Researcher: The target is aminoacyl-tRNA hydrolase from Spartinivicinus: MDSPKAYFVIRSDLELNSAKLAVQIGHGTDLIWQHQITDQASFNSWLDPKQGDRRKIVLEVKSLEKLTHLKEKLVNNGFYCYDIVDSGYNFVEANTQTGIVIFPTAVNNNTIKRLRVYK

The starting binder is a 120-residue nanobody: QVQLQESGGGLVQPGGSLRLSCAASGLTSGIAAMSWYRQAPGKERELVATTFVLSGSTQYADSVKGRFTISRDNAKNTVSLQMNSLKPEDTAVYYCNLLIVRGNKYYNYWGQGTQVTVSS

This is the structural model for those sequences.
């Protein structure tokens, strides 16, 4: 059986340094836990060291517009996506959407596969 | 909104079978899980079976494992519960439930219920 993974799609146009990127992954991980009822079986499999082992993949898109289009496409294909929004004391604007997290899944999808790995 | 219509309940002898069906209509985008619950008189509502849309996984209460099978038809937004080897303790009102995820929120929708009675 394929192992479930959590996919994070982060805006590369924000040029986040490593510390800020790590915080976004933390926010997205919080969202997965907050929304575990979405698919309790997939969530439990993702956490299990013998299966998903909390595996995370970090991908990028070039803009908020591309992120929004991607989210719509993924939701229409049956994926559950949650918005990563950062209050951003060190960012240009408060409440900046920095990315999305795709709820843990073992499902293969060409749209996700074609995304570039973050930096 | 979402509307749920259950069917298939009735009176059956111990050892018999019934098939419950629940059809969802209306704004059904974002369904994450489809479940059956049951409530016997004087008891709390309990989960019987769940199927998850994304993973395709199913979960069952221990009391029904091996006897009940949940299945889903995506084309018709229908979830069914095949109940075999029925026992008197399975007597309850059975409710369909949909978990819908929109944005960062969840919504639960319930049917009106269908009576299952297992008696000699």

Where do they meet?

Modeller: All structures and binding outcomes here are computational estimates, and none has been measured. Numbering runs sequentially along each chain, without an antibody scheme. The site includes a largely helical stretch of the target, from L31 to S42, and a loop and strand from G78 to D83, with V75, T105 and V107 nearby. The binder's CDR1 meets target T38 and Y80, CDR2 covers D39 to A41 and reaches Y80 and T105, and CDR3 lies against H35, I37, Y80 and Y82.

Researcher: Binder G103, in CDR3, grazes target C81 and Y82. What would you anticipate from G103F?

Modeller: A decline in predicted binding. The mutant has no reliable pose, so its contacts are unknown. The loop may need glycine's flexibility or small size. The starting design remains the incumbent, our best so far.

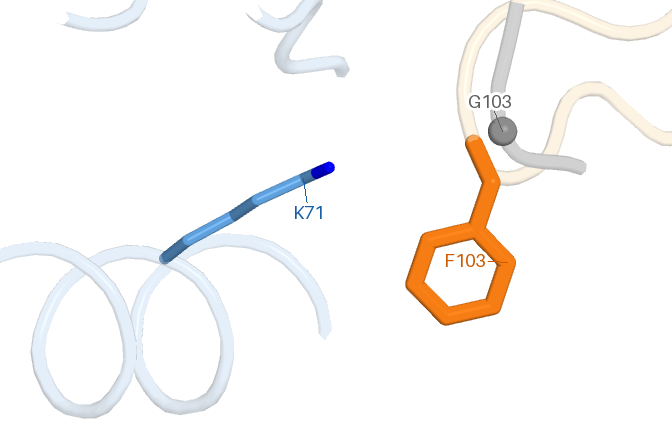
Binder G103F near target K71, with the old side chain gray, the new one orange and target residues blue. Here and below, any dashes link polar atoms that lie close in one sampled model; the description keeps to bonds found in a majority of the models.

Researcher: Binder L54, in CDR2, rests against target Y80 and T105. Is L54F predicted to improve on the incumbent?

Modeller: No, it is a step backward, with no dependable placement. Phenylalanine is still hydrophobic, but its rigid ring may fit less well than leucine.

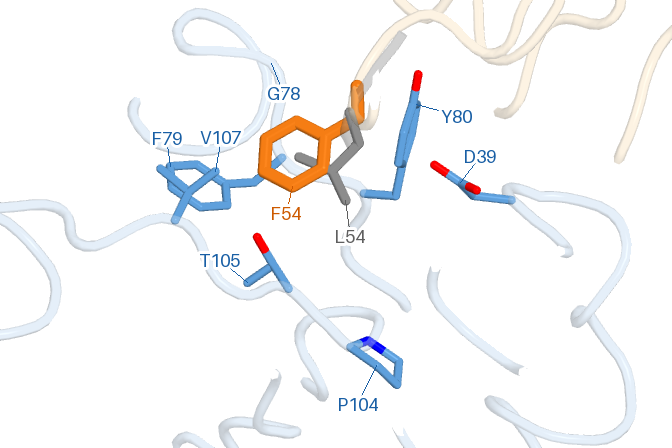
Binder L54F among target G78, F79, Y80, T105 and V107.

Researcher: Binder V53 brushes target Y80, and V101 sits against Y80 and Y82. Tell me whether V53W with V101W gains or loses affinity.

Modeller: It loses a great deal of predicted affinity, and no convincing pose emerges. The tryptophans may crowd the surface around target Y80, though either edit could be responsible.

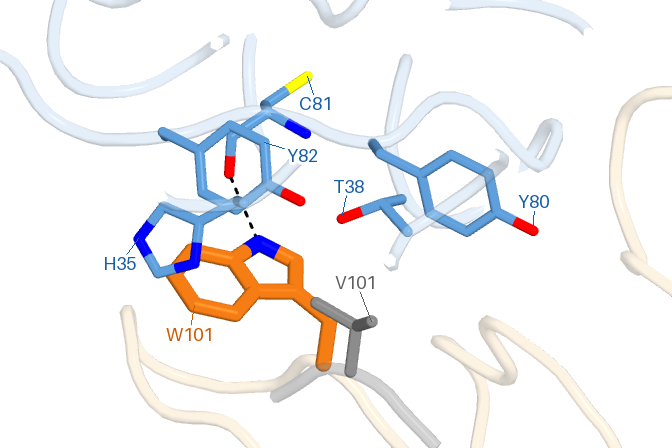
Binder V101W beside target H35, T38, Y80 and Y82.

Researcher: Neither A33 nor N108 in the binder touches the target consistently. Does A33G with N108D reduce the hold?

Modeller: No, the predicted hold is about the same, so the incumbent stays. Neither new residue makes steady contact. Elsewhere, binder F52, L54 and N104 gain packing against target T38, V107 and D83, respectively. Binder S55 loses its backbone hydrogen bond to target D39, and Y106 its bond to the backbone of target Q34. These changes may offset each other.

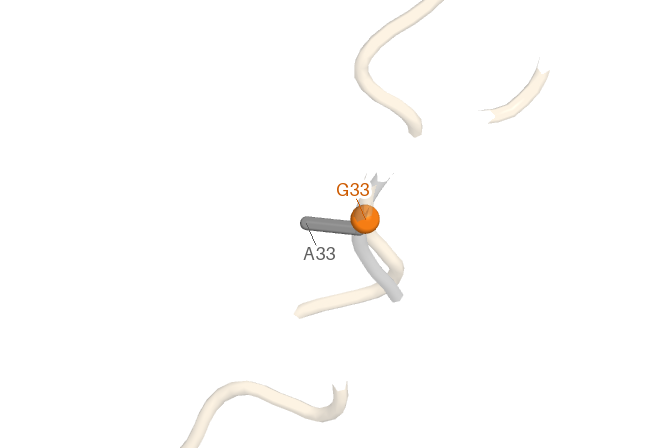
Binder A33G, with no target residue close enough to draw.

Researcher: Binder N104, in CDR3, leans on target Y82. After N104G, is binding more or less avid?

Modeller: Much less avid, the prediction suggests, and the pose is uncertain. Glycine removes the contacting side chain and may also make the loop too mobile.

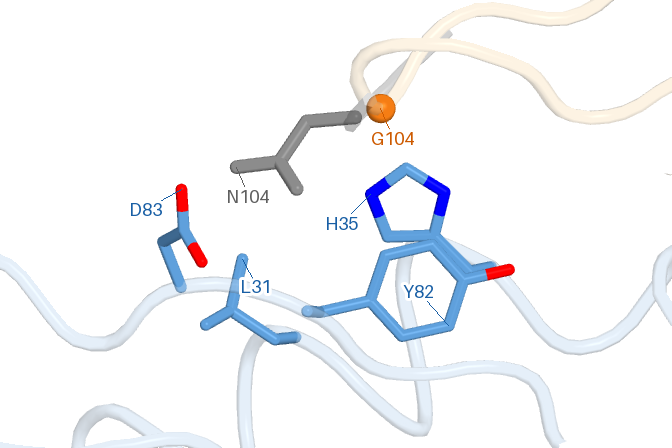
Binder N104G, laid onto the incumbent's pose, with target L31, H35, Y82 and D83.

Researcher: In CDR1, binder G30 skims target Y80, while I31 makes a backbone hydrogen bond to it. What do you expect from G30N with I31V?

Modeller: A predicted improvement, making this mutant the incumbent. Binder N30 lightly touches target V75 and Y80, and V31 keeps the backbone bond. Binder L54 gains packing on target G78 and V107, and N104 on target D83. The backbone bond from binder S55 to target D39 goes, as does the bond from binder Y106 to target Q34. The loops may settle more favorably, but neither edit can be credited alone.

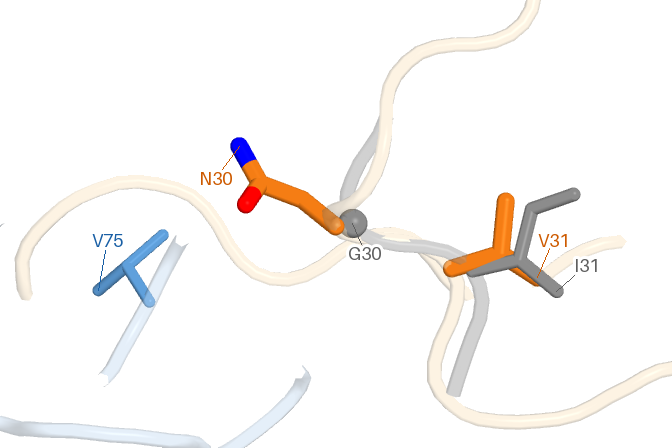
Binder G30N and I31V with target V75.

Researcher: Binder G103 still makes only glancing contact with target C81 and Y82. Is G103M predicted to beat the incumbent?

Modeller: No, it is a large step backward, without a trustworthy pose. Flexible methionine and rigid phenylalanine both do poorly, suggesting a need for little bulk or a backbone shape that favors glycine.

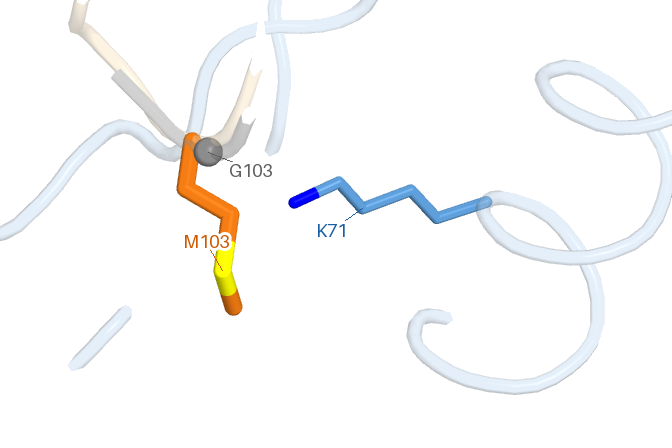
Binder G103M with target K71.

Researcher: Binder F52, in CDR2, lies across target T38, D39, Q40 and A41. Does F52A gain or lose affinity?

Modeller: It loses predicted affinity heavily and cannot be placed with confidence. Alanine is probably too short to cover that stretch.

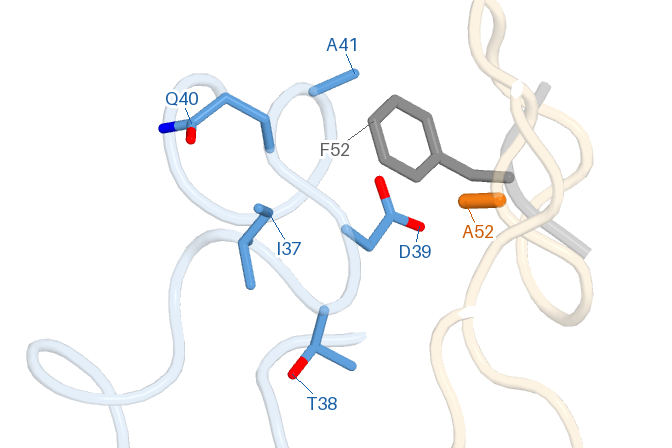
Binder F52A beside target I37 to A41.

Researcher: With the same ring on target T38 to A41 as the starting point, does F52Y reduce the binder's hold?

Modeller: No, the predicted hold becomes much firmer, and Y52 joins N30 and V31 in the incumbent. Tyrosine covers the same target residues. Its hydroxyl may suit this fairly polar stretch, but no new hydrogen bond appears, so the contacts do not explain the gain.

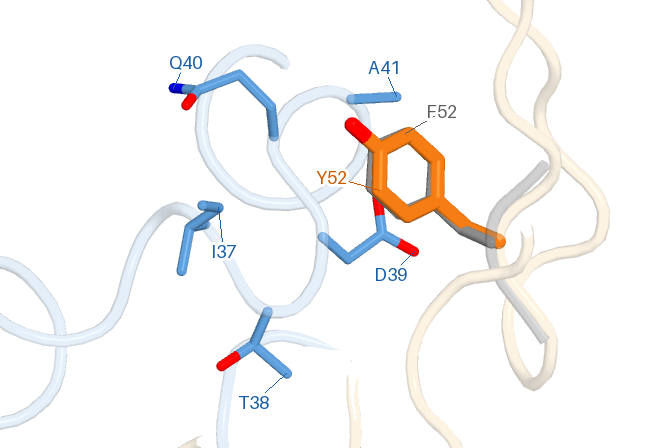
Binder F52Y beside target I37 to A41.

Researcher: Binder S57, in CDR2, just reaches target A41. After S57D, is binding more or less avid?

Modeller: Far less avid, by prediction, with no settled pose. One plausible cause is repulsion between the new carboxylate and nearby target D39.

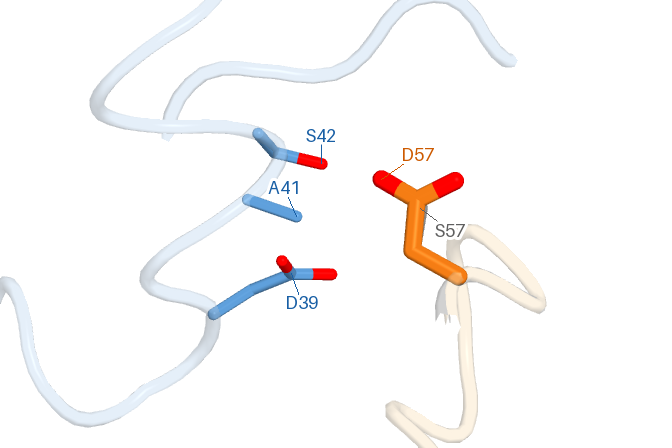
Binder S57D, laid onto the incumbent's pose, with target D39, A41 and S42.

Researcher: Binder Y106, in CDR3, presses against target H35 and I37. What would you anticipate from Y106L?

Modeller: An improvement in predicted binding, and the incumbent takes on L106. Leucine keeps the same partners, so the contacts leave the reason open. A smaller aliphatic side chain may nestle more comfortably beside target I37.

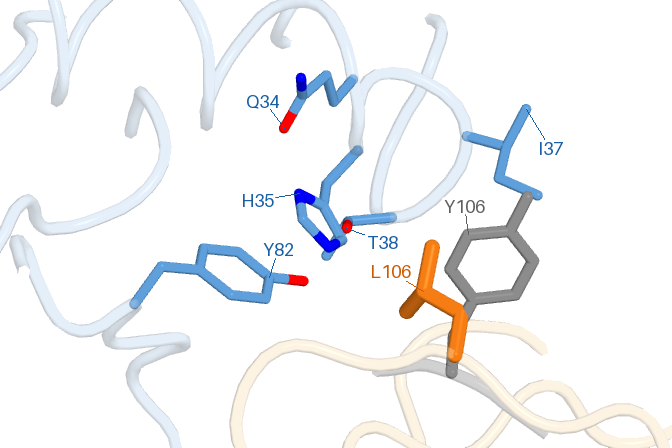
Binder Y106L with target Q34, H35, I37, T38 and Y82.

Researcher: Binder L54 now nestles among target G78, F79, Y80 and V107. Is L54E predicted to improve on the incumbent?

Modeller: No, it falls far behind and has no reliable pose. Placing a charge against this largely hydrophobic patch probably strips away water with little compensation.

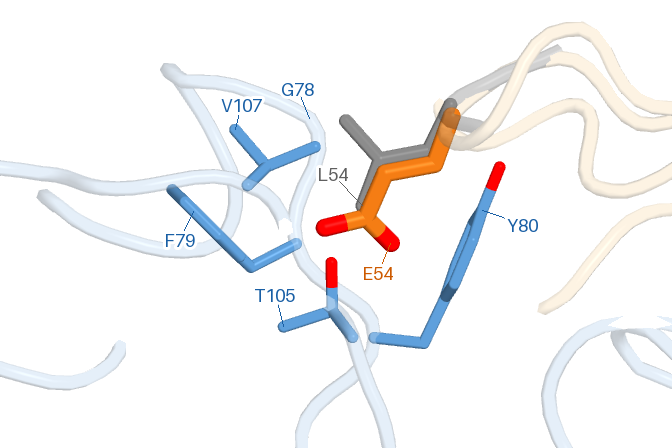
Binder L54E, laid onto the incumbent's pose, with target G78, F79, Y80 and V107.

Researcher: L54I changes the same binder leucine, against target G78, F79, Y80 and V107. Tell me whether it gains or loses affinity.

Modeller: It loses substantially in the prediction. Isoleucine retains target G78 and Y80 but gives up packing with F79 and V107. Branching closer to the backbone seems to spoil the fit, despite similar size and hydrophobicity.

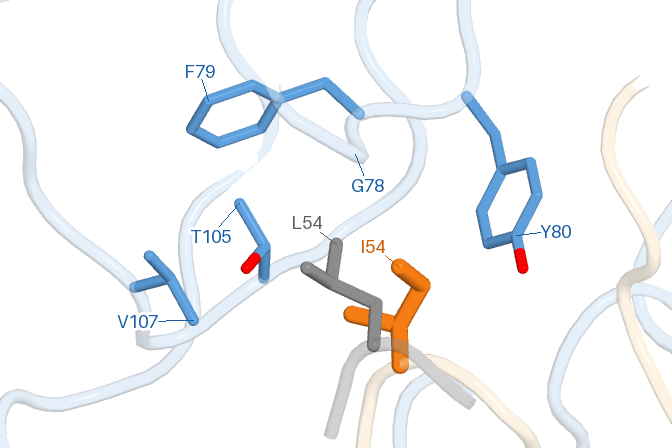
Binder L54I with target G78, F79, Y80 and V107.

Researcher: In CDR3, binder L99 touches target I37, and V101 meets target Y80 and Y82. Does L99F with V101I reduce the hold?

Modeller: Yes, the predicted hold is greatly reduced. Both positions keep their partners, but binder Y52 loses target Q40 and A41. Backbone hydrogen bonding to target Y80 also passes from binder V31 to A32 and L54. Extra bulk from either edit may shift the binder.

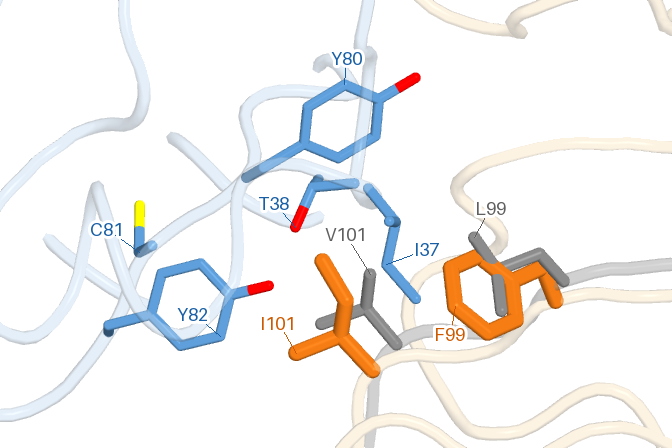
Binder L99F and V101I with target I37, T38, Y80 and Y82.

Researcher: Binder Y52 covers target T38 to A41. Binder N104 now lies against target Y82 and D83, with a backbone hydrogen bond to H35 and a bond to the backbone of D83. After Y52T with N104P, is binding more or less avid?

Modeller: Much less avid, as computed, and the placement is unresolved. Threonine removes the ring, while proline removes hydrogen-bond donors and constrains the loop. Either could account for the loss.

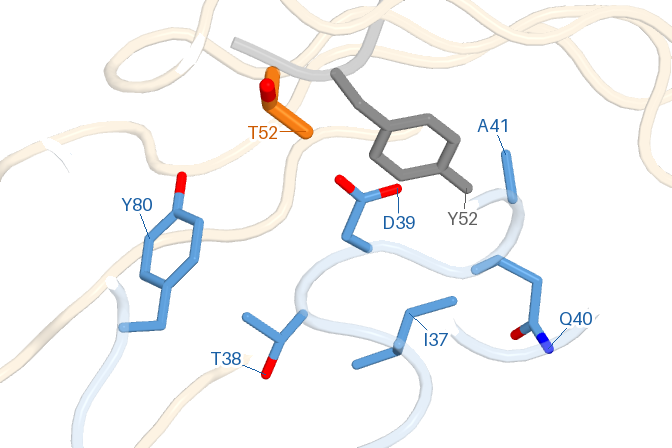
Binder Y52T with target I37 to A41 and Y80.

Researcher: Binder A32 sits against target T38 and Y80, and Y52 along target T38 to A41. What do you expect from A32R with Y52F?

Modeller: A steep predicted decline, without a credible pose. Y52F reverses a favorable edit, and arginine may be too large for alanine's space, but its own effect is not isolated.

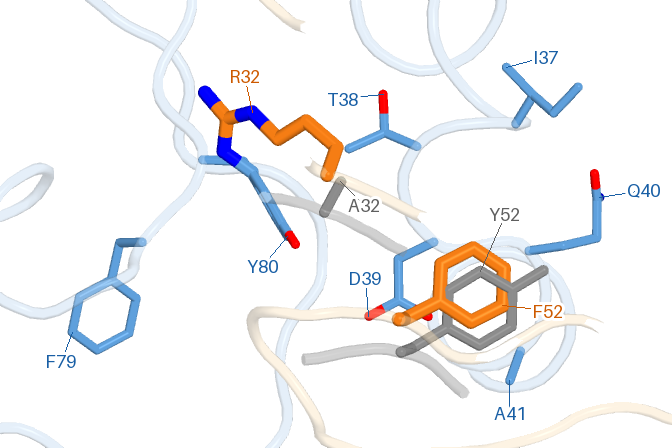
Binder A32R and Y52F with target I37 to A41, F79 and Y80.

Researcher: Binder N104 contacts target Y82 and hydrogen-bonds with H35 and D83. Is N104G predicted to be an improvement in this incumbent?

Modeller: No, it is a step backward here too. Glycine only brushes target H35, C81 and Y82, and the hydrogen bonds disappear. Losses in both backgrounds suggest that asparagine helps anchor CDR3.

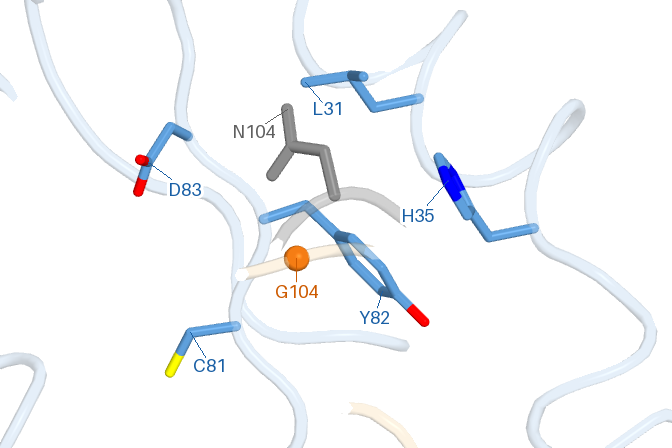
Binder N104G with target L31, H35, C81, Y82 and D83.

Researcher: Binder L54 meets target G78, F79, Y80 and V107, while L106 meets target H35 and I37. Does L54I with L106I gain or lose affinity?

Modeller: It loses much of its predicted affinity. Binder I106 keeps its partners, but I54 again loses packing with target F79 and V107. L54I alone causes a large predicted drop, so this says little about L106I.

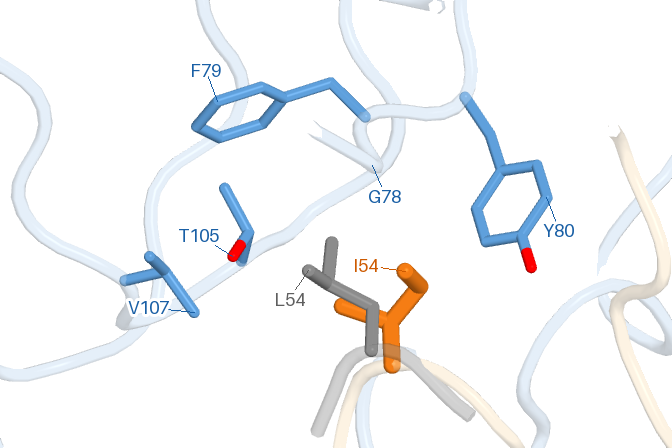
Binder L54I beside target G78, F79, Y80, T105 and V107.

Researcher: Binder Y52 spans target T38 to A41, and S55 hydrogen-bonds to target D39. Does Y52P with S55D reduce the hold?

Modeller: Yes, the predicted hold drops sharply, and no clear pose emerges. Proline removes the ring and may distort CDR2, while aspartate may repel target D39. Their effects cannot be separated.

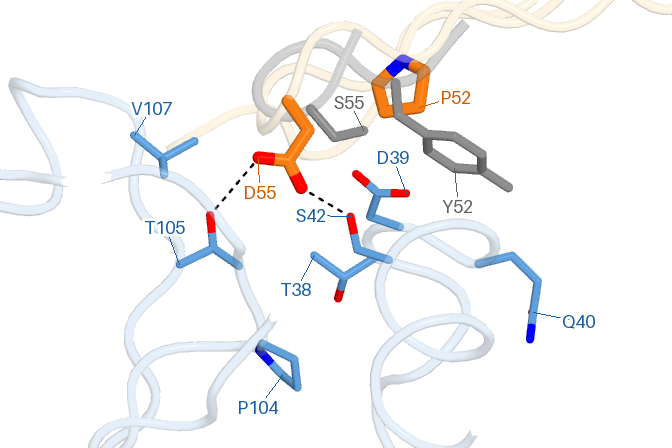
Binder Y52P and S55D with target T38, D39, Q40, S42 and T105.

Researcher: Which design comes out best overall?

Modeller: The one carrying G30N, I31V, F52Y and Y106L. It is predicted to bind far better than the start, with a confidently modelled interface. Its sequence is: QVQLQESGGGLVQPGGSLRLSCAASGLTSNVAAMSWYRQAPGKERELVATTYVLSGSTQYADSVKGRFTISRDNAKNTVSLQMNSLKPEDTAVYYCNLLIVRGNKLYNYWGQGTQVTVSS

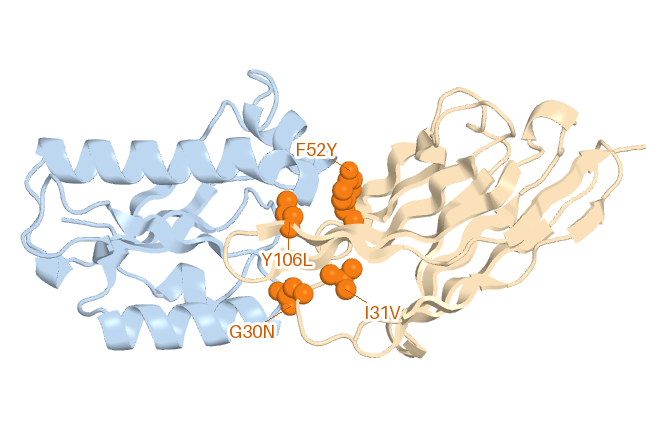
The whole final complex, with the target pale blue, the binder pale orange and side chains that differ from the start as orange spheres.

Researcher: What does this target want from a binder?

Modeller: In CDR2, the predictions favor an aromatic ring at binder position 52, with tyrosine well ahead of phenylalanine, across target T38 to A41. At 54 they favor leucine against target G78, F79, Y80 and V107. Binder S55 supplies a hydrogen bond to target D39.

In CDR3, they favor asparagine at 104, linking target H35, Y82 and D83, and leucine over tyrosine at 106, against target H35 and I37. Binder L99 and V101 add aliphatic packing on target I37, Y80 and Y82.

In CDR1, N30 and V31 are favored as a pair. In the final model, binder N30 hydrogen-bonds to the backbone of target V75 and F79, while V31 and the small A32 engage target Y80.

The predictions argue against bulk at binder 103, glycine at 104, alanine at 52, aspartate at 57, and phenylalanine, isoleucine or glutamate at 54. Larger residues at 32, 53, 99 and 101, and aspartate at 55, are suspect only from combined edits. Overall, they favor closely fitted, uncharged side chains, whose shape matters even when their chemistry is similar.